The target is the putative thiol:disulfide interchange protein YneN from Algoriphagus machipongonensis: MLKDKLEDMEGNAFKLSDSEDQKLVVHFWATWCKPCIEELPALEKAELTLEQNNFRVLLVSEETTEEINDFLEKKKIDLESFRYKEALTNLKIYALPTTFVFNEKGEKTFSKTGRINWGSEEEIQEILNLPK

The starting binder is a 120-residue nanobody (VHH): DVQLVESGGGLVQAGGSLGLSCAASGTISDSDGLGWYRQAPGKQREMVATSPSVDRLNYADSAKGRFTISRDNAKNTVYLQMNSLKPEDTAVYYCNYGKRISDDFHKLYWGQGTQVTVSS

Predicted structure:
């Protein structure tokens, strides 16, 4: 479902096989979502710790790739980004931001509605310690 | 809780025009996200046009050049003007409102939808 509906910022289909043996932090956001935007700099900083622990961070918005790219460039955010080609309600997402975490087997092990304090060691450790 | 009520749907011939409106029961701020989505029979709901803020507009490729989203925050209303309609535009059209509930999140509100049918 999710893998069939993601495209990268060049419009190419995203292959979940390219993320095999990695855990995924999938962070859903929108350019109109103020708490989403406010947490992006902290998420960008946390990405190093997450990658060192075999997580890959994916930003996902249903907006056009042009809007996503233009917005992130203006905000100087360098995070790997994707467009979800359908409405987020198709994933049962009814609030933003929303974060899913998938283990190396592609199983969802975490779901949180609302902002995560990406600068908090305690909150990062909660993610790092999710079931394998 | 915010209620959204779409109106303006109906039957129109290909090449025609139709204006949709969506009235919100609460106050819409300049920074709130508004949008129009549609769902054709047997398909998933998809974005048509969004207004992330009063100064920004986005359109799906299928809508560019034909549809115009606009908002009137003083009237708590968002509009979709649809021109050069095609049978492929036949769908239930939903308005969407992303309202800031707290410093931590926006809640996504949806209307019940209005049917647009474009005959060939």
């Amino acid at each position: 479902m999710l893998k069939d509906k993601l495209e990268d910022m060049e419009g190419n289909a995203f292959k979940l096989s390219d993320s095999e043996d990695q855990k995924l932090v999938v962070h859903f956001w929108a350019t109109w979502c103020k708490p989403c935007i406010e947490e992006l700099p902290a998420l960008e900083k946390a990405e190093l710790t997450l990658e060192q622990n075999n997580f890959r961070v994916l930003l996902v918005s249903e907006e056009t790739t042009e809007e996503i790219n233009d917005f992130l460039e203006k905000k100087k955010i360098d995070l790997e980004s994707f467009r979800y080609k359908e409405a987020l309600t198709n994933l049962k997402i009814y609030a933003l931001p929303t974060t899913f975490v998938f283990n190396e087997k592609g199983e969802k092990t975490f779901s949180k509605t609302g902002r995560i304090n990406w600068g908090s060691e305690e909150e990062i450790q909660e993610i790092l310690n999710l079931p394998k | 809780d915010v209620q959204l009520v779409e109106s303006g749907g109906g039957l129109v011939q290909a090449g025609g025009s139709l204006g949709l409106s969506c009235a919100a029961s609460g106050t819409i701020s300049d920074s709130d996200g508004l949008g129009w989505y549609r769902q054709a029979p047997g398909k998933q709901r998809e974005m048509v046009a969004t207004s992330p803020s009063v100064d920004r507009l986005n359109y799906a490729d299928s809508a560019k050049g034909r549809f115009t989203i606009s908002r009137d925050n003083a009237k708590n209303t968002v509009y979709l003007q649809m021109n050069s309609l095609k049978p492929e535009d036949t769908a239930v059209y939903y308005c969407n409102y992303g309202k800031r509930i707290s410093d931590d999140f926006h809640k996504l509100y949806w209307g019940q939808g209005t049917q647009v049918t474009v005959s060939s």

Residues are numbered sequentially along each chain, not by an antibody scheme. The site on the target comprises loop residues T31–C33, E62, E63, E86, A87, I93–P97, G114 and R115, helical residues P35, E38, E67, T89 and N90, and T113 on a strand. In the starting design, CDR3 forms backbone hydrogen bonds with target Y94, L96 and R115, while CDR2 meets target T31, W32 and E67. The binder's framework also contributes, with Y37, Q44, R45 and W110 reaching target E62, E86, A87, T89 and N90. Every structure and binding outcome here is predicted, and none is measured.

With the starting design as the current lead, the first candidate, P52E/R56Y/D103N, likely disfavors complex formation, and strongly so, since no reliable complex is predicted. In the lead's CDR2, P52 rests on target W32, and R56 hydrogen-bonds to target T31 and forms a salt bridge with E67. In CDR3, the backbone of D103 bonds to target R115. Placing a charge beside tryptophan and removing one beside glutamate could both be costly, but the edits cannot be separated.

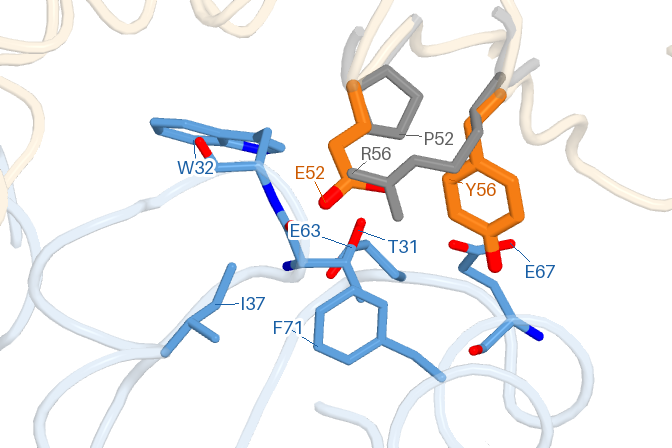
P52E/R56Y is laid onto the earlier pose near target T31, W32 and E67, with old side chains gray, new ones orange and target residues blue. These views use one predicted model apiece and draw its polar contacts as dashes; the text goes by what most predictions agree on, which may be fewer bonds.

Our model suggests that L108F, in CDR3, has little effect on recognition of the target. Phenylalanine keeps leucine's packing against target W32, Y94 and A95 and its backbone bond to Y94, and also reaches L96. The patch appears to accept a larger hydrophobic group without rewarding it, so leucine stays.

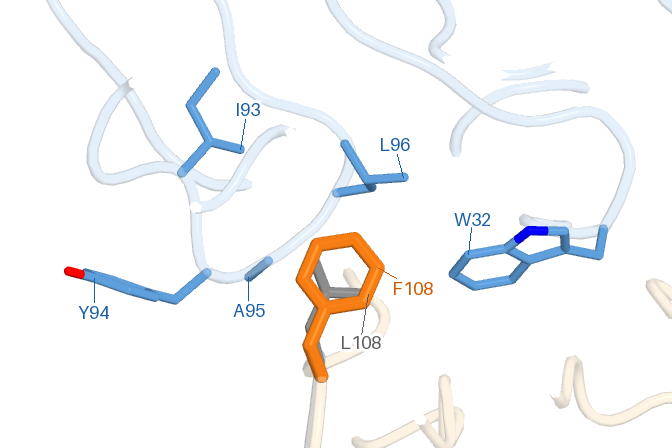
L108F is shown with target W32, Y94, A95 and L96.

Incorporating R56T is predicted to reduce affinity sharply. The binder no longer finds a dependable pose. Threonine can hydrogen-bond, but it is short and neutral, and presumably cannot replace arginine's links to target T31 and E67.

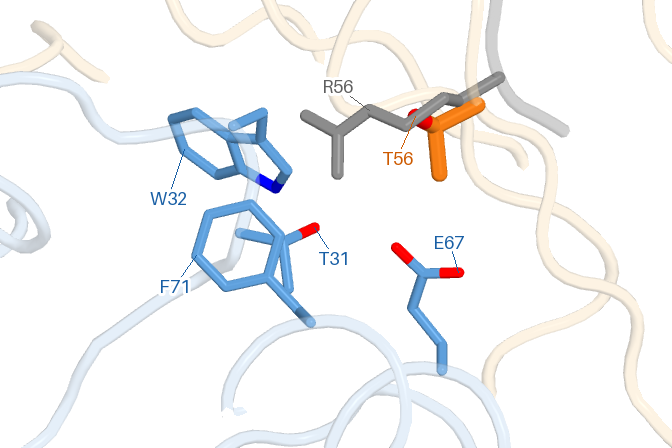
R56T is laid onto the earlier pose beside target T31, W32, E67 and F71.

As long as P52A/Y59S/G98T is included, the binder is expected to fall far short of the current lead. Its placement on the target becomes uncertain. In the lead, P52 packs against target W32, G98 of CDR3 grazes the same residue, and Y59 of CDR2 only brushes target T64. Disturbing the surroundings of W32 is one possible cause, though no single edit can be blamed.

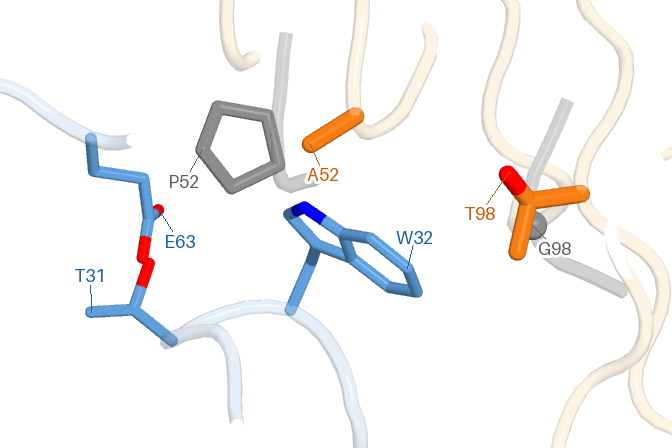
P52A and G98T are shown with target T31, W32 and E63.

The R56I variant looks, in the prediction, like a much worse binder than the current lead. Again no convincing complex emerges. Isoleucine offers neither a side-chain hydrogen bond for target T31 nor a charge for E67. Together with the threonine result, this suggests that the position needs arginine's reach and positive charge.

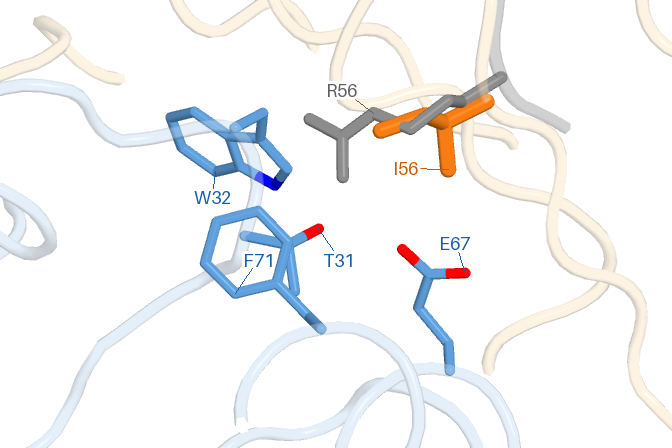
R56I is laid onto the earlier pose beside target T31, W32, E67 and F71.

G33A, in CDR1, likely leaves predicted complex formation about where it was. Glycine scarcely reaches target W32, whereas alanine packs against it, but binder L108 loses touch with target A95. The methyl group may add too little surface to matter, and the edit is not kept.

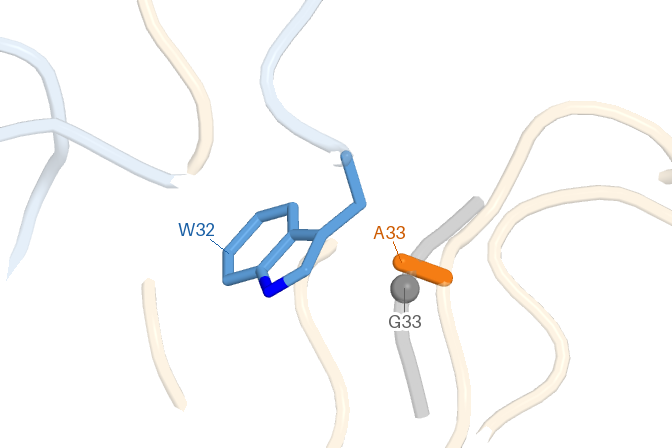
G33A is shown with target W32.

Our model suggests that P52A/N58K/G98L severely hinders recognition of the target. No pose can be assigned with confidence. The edits replace binder P52 and G98, both next to target W32, and N58 of CDR2, which lies against target E67. Lysine might seem suited to that glutamate, but its own effect is hidden in the combination. This candidate shares P52A with an earlier setback, which casts suspicion on that edit without isolating it.

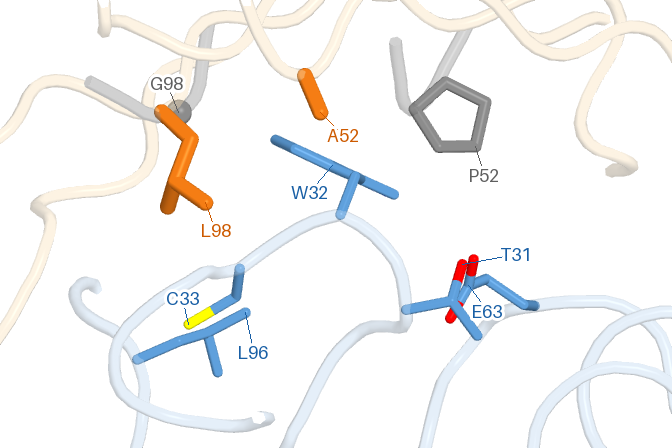
G98L and P52A are shown with target T31, W32, C33, E63 and L96.

Incorporating H106I, in CDR3, is predicted to boost affinity. Both residues pack against target W32, C33 and P35 and share a backbone bond with L96, so the contacts alone do not explain the gain. Plausibly, this largely nonpolar surface suits an aliphatic side chain better than a polar imidazole. The candidate becomes the current lead.

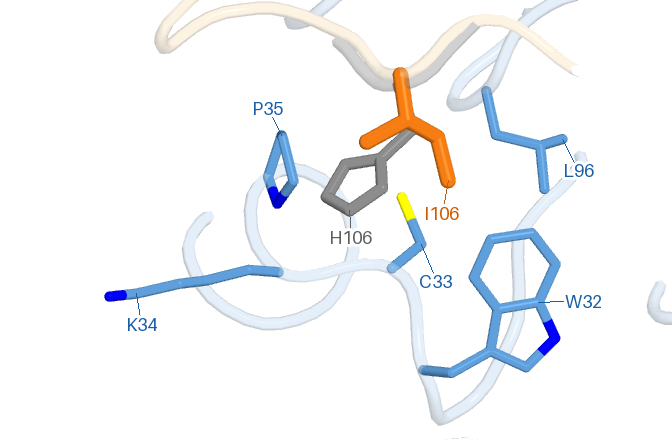
H106I is shown with target W32, C33, P35 and L96.

As long as N58G/D103S/L108P is included, the binder is expected to underperform the current lead by a wide margin. The prediction yields no trustworthy pose. In the lead, N58 touches target E67, the D103 backbone bonds to R115, and L108 packs on W32 and Y94 while pairing with the Y94 backbone. Proline has no amide hydrogen and could disrupt that pairing, although the other edits may contribute.

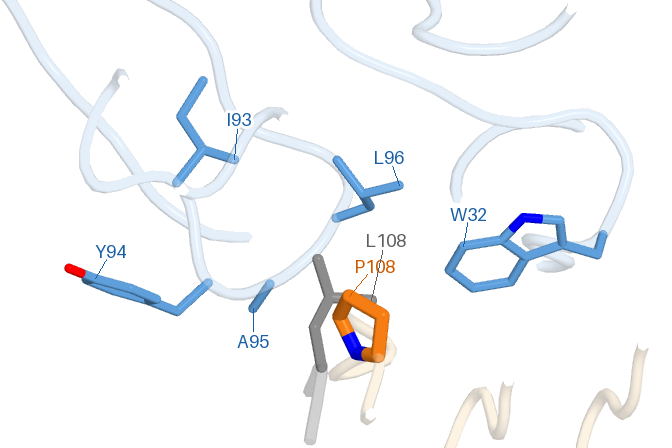
L108P is shown with target W32, Y94, A95 and L96.

The L108Q variant is modelled as a far worse binder than the current lead. It too lacks a reliable pose, although glutamine can make the same backbone bonds as leucine. Since phenylalanine is tolerated here, the likely problem is a polar amide placed against the rings of target W32 and Y94.

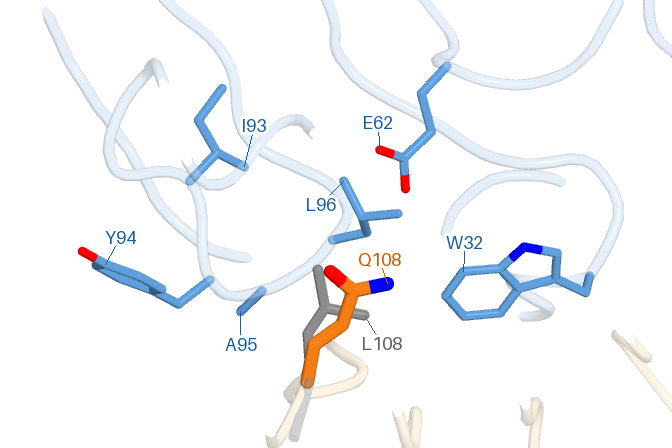
L108Q is shown with target W32, E62, Y94 and L96.

G33Y likely favors complex formation, with a large predicted gain. Tyrosine packs against target W32, which glycine hardly touches, and its broad ring presumably covers the indole in a way that alanine cannot. Other contacts shift as well. Binder R45 gains packing on target T89 and a backbone bond to N90, F105 reaches target G114, R100 escapes the like charge of target K34, and L108 leaves W32. This candidate, which retains H106I, becomes the current lead.

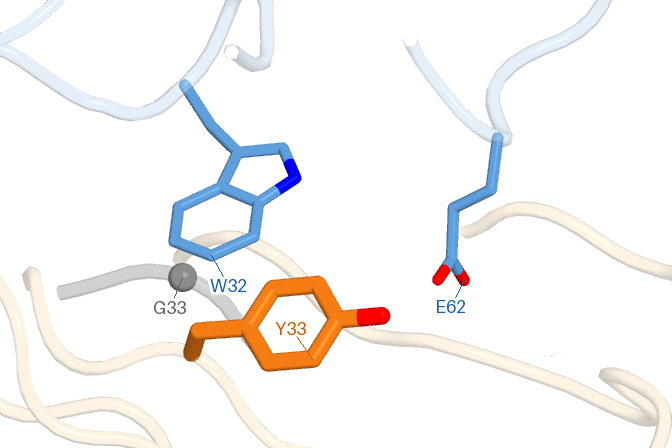
G33Y is shown with target W32 and E62.

Our model suggests that R100N, in CDR3, does not appreciably affect recognition of the target. In the current lead, arginine packs on target P35 and forms a salt bridge with E38, but sits near the like charge of R115. Asparagine makes no lasting contact. Binder D103 also loses its backbone bond to R115, D104 its salt bridge with R115, and F105 its packing on target T113. Relief from repulsion may offset these losses, and the lead is unchanged.

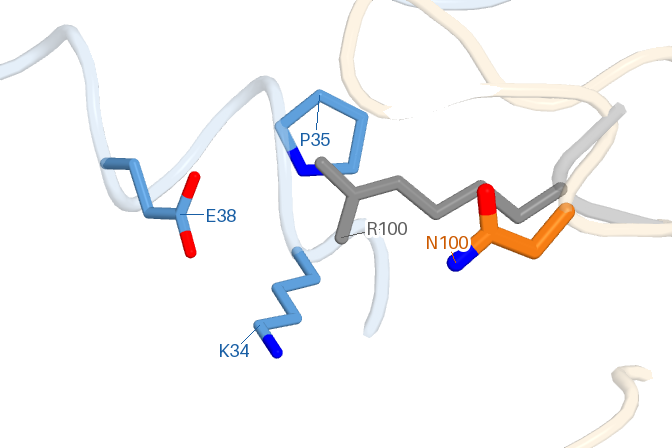
R100N is shown with target K34, P35 and E38.

Incorporating N58S/R100L/F105M is expected to raise affinity. Serine gives up asparagine's hydrogen bond to target E67 and only skims that residue. Leucine keeps the packing on target P35 while shedding both the attraction to E38 and the repulsion from R115. Methionine, in CDR3, covers target A95, T113 and G114 as phenylalanine does. Binder D104 now packs against R115 instead of forming a salt bridge, and D103 loses its bond there. Nonpolar packing may serve this edge of the site better than charge, but the gain belongs to the edits jointly, and all are carried into the new lead.

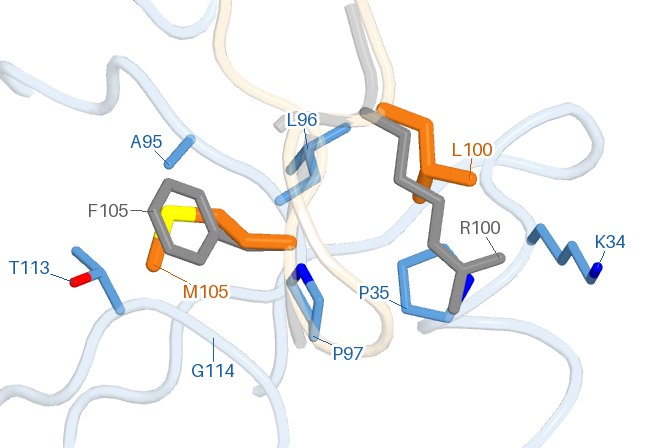
F105M and R100L are shown with target P35, A95, T113 and G114.

As long as D104E is included, the binder is predicted to track the current lead closely. Either acid packs against target R115 and pairs with its backbone, so the extra methylene seems to offer little in a contact that rests on the main chain. Binder M105 slips away from target A95, and the edit is not adopted.

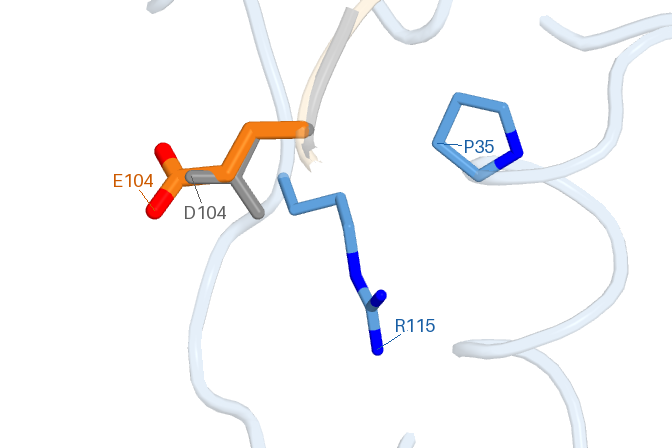
D104E is shown with target P35 and R115.

The I106Y variant looks, by prediction, like a worse binder than the current lead. Tyrosine preserves the packing on target W32, C33 and P35 and the backbone bond to L96, but neighboring M105 loses target A95. With histidine also less favored, the position appears to prefer a compact aliphatic group to a ring bearing polar atoms, and isoleucine remains.

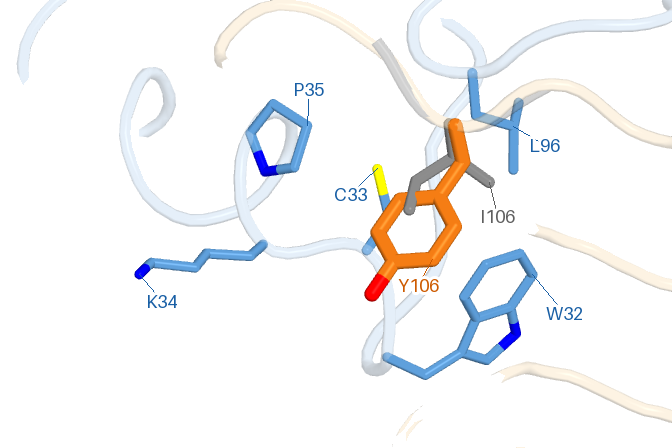
I106Y is shown with target W32, C33, P35 and L96.

R56P/D103R/D104S likely disfavors complex formation, with a large predicted loss. In the current lead, R56 hydrogen-bonds to target T31 and now forms its salt bridge with E63, whereas proline holds no stable contact. Position 103 stays peripheral, though arginine brings a like charge toward target R115, and S104 keeps the packing and backbone bond with R115. Farther away, binder R45 loses target T89 and N90, and W110 loses Y94. The earlier single edits make the loss of R56 the leading suspect, although this candidate does not isolate it.

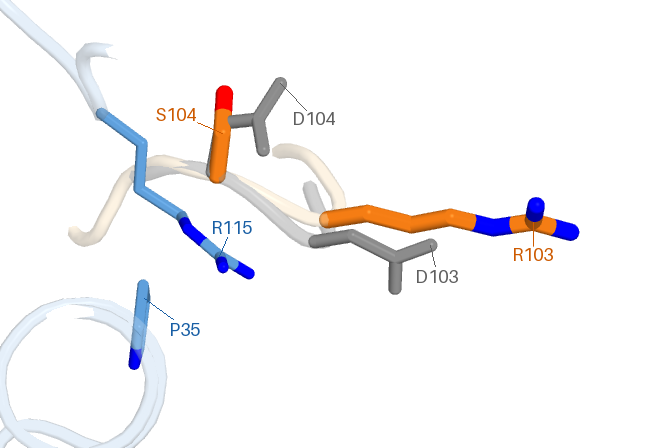
D104S and D103R are shown with target P35 and R115.

Our model suggests that K107R, in CDR3, makes little difference to recognition of the target. Both side chains only graze target Y94 and A95, so exchanging one long cation for another probably changes little that the target encounters. Lysine is retained.

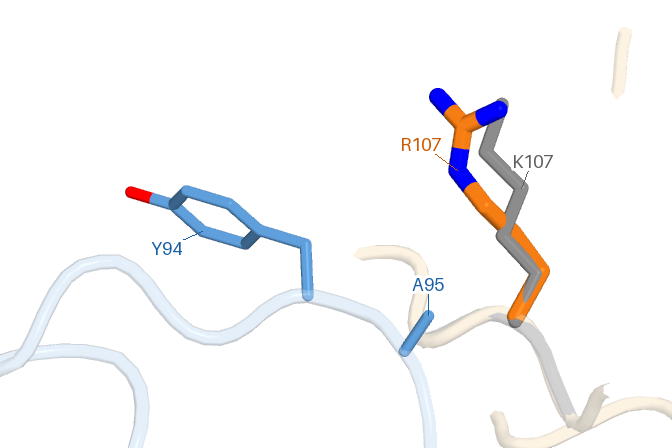
K107R is shown with target Y94 and A95.

The best design overall is G33Y/N58S/R100L/F105M/H106I, which has a confidently modelled interface and is predicted to bind far better than the starting nanobody: DVQLVESGGGLVQAGGSLGLSCAASGTISDSDYLGWYRQAPGKQREMVATSPSVDRLSYADSAKGRFTISRDNAKNTVYLQMNSLKPEDTAVYYCNYGKLISDDMIKLYWGQGTQVTVSS

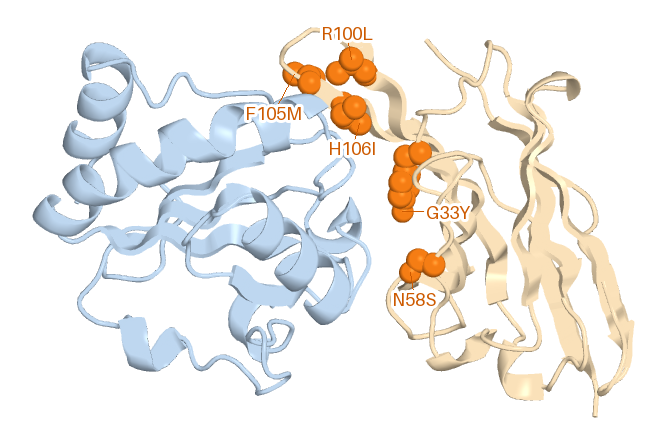
The final complex is shown with the target pale blue, the binder pale orange and the side chains that differ from the start as orange spheres.

For this target, the predictions favor nonpolar cover around W32, C33 and P35, supplied by a large aromatic side chain at binder position 33 and a compact aliphatic one at 106. Position 108 needs a hydrophobic residue against target Y94, and either leucine or phenylalanine serves. Arginine is favored at 56, where it links target T31 to a nearby glutamate. Leucine at 100 and methionine at 105 fit the edge formed by target P35, A95, T113 and G114, though they are supported only together with S58. The modelled interface also rests on backbone bonds from binder 104, 106 and 108 to target R115, L96 and Y94, and on framework residues Y37, Q44, R45 and W110, which no candidate varies. Conservative edits at 104 and 107 are tolerated. The predictions argue against replacing R56, placing a polar side chain at 108, or using histidine or tyrosine at 106, and, on the weaker evidence of combined edits, against disturbing P52 or G98 beside target W32.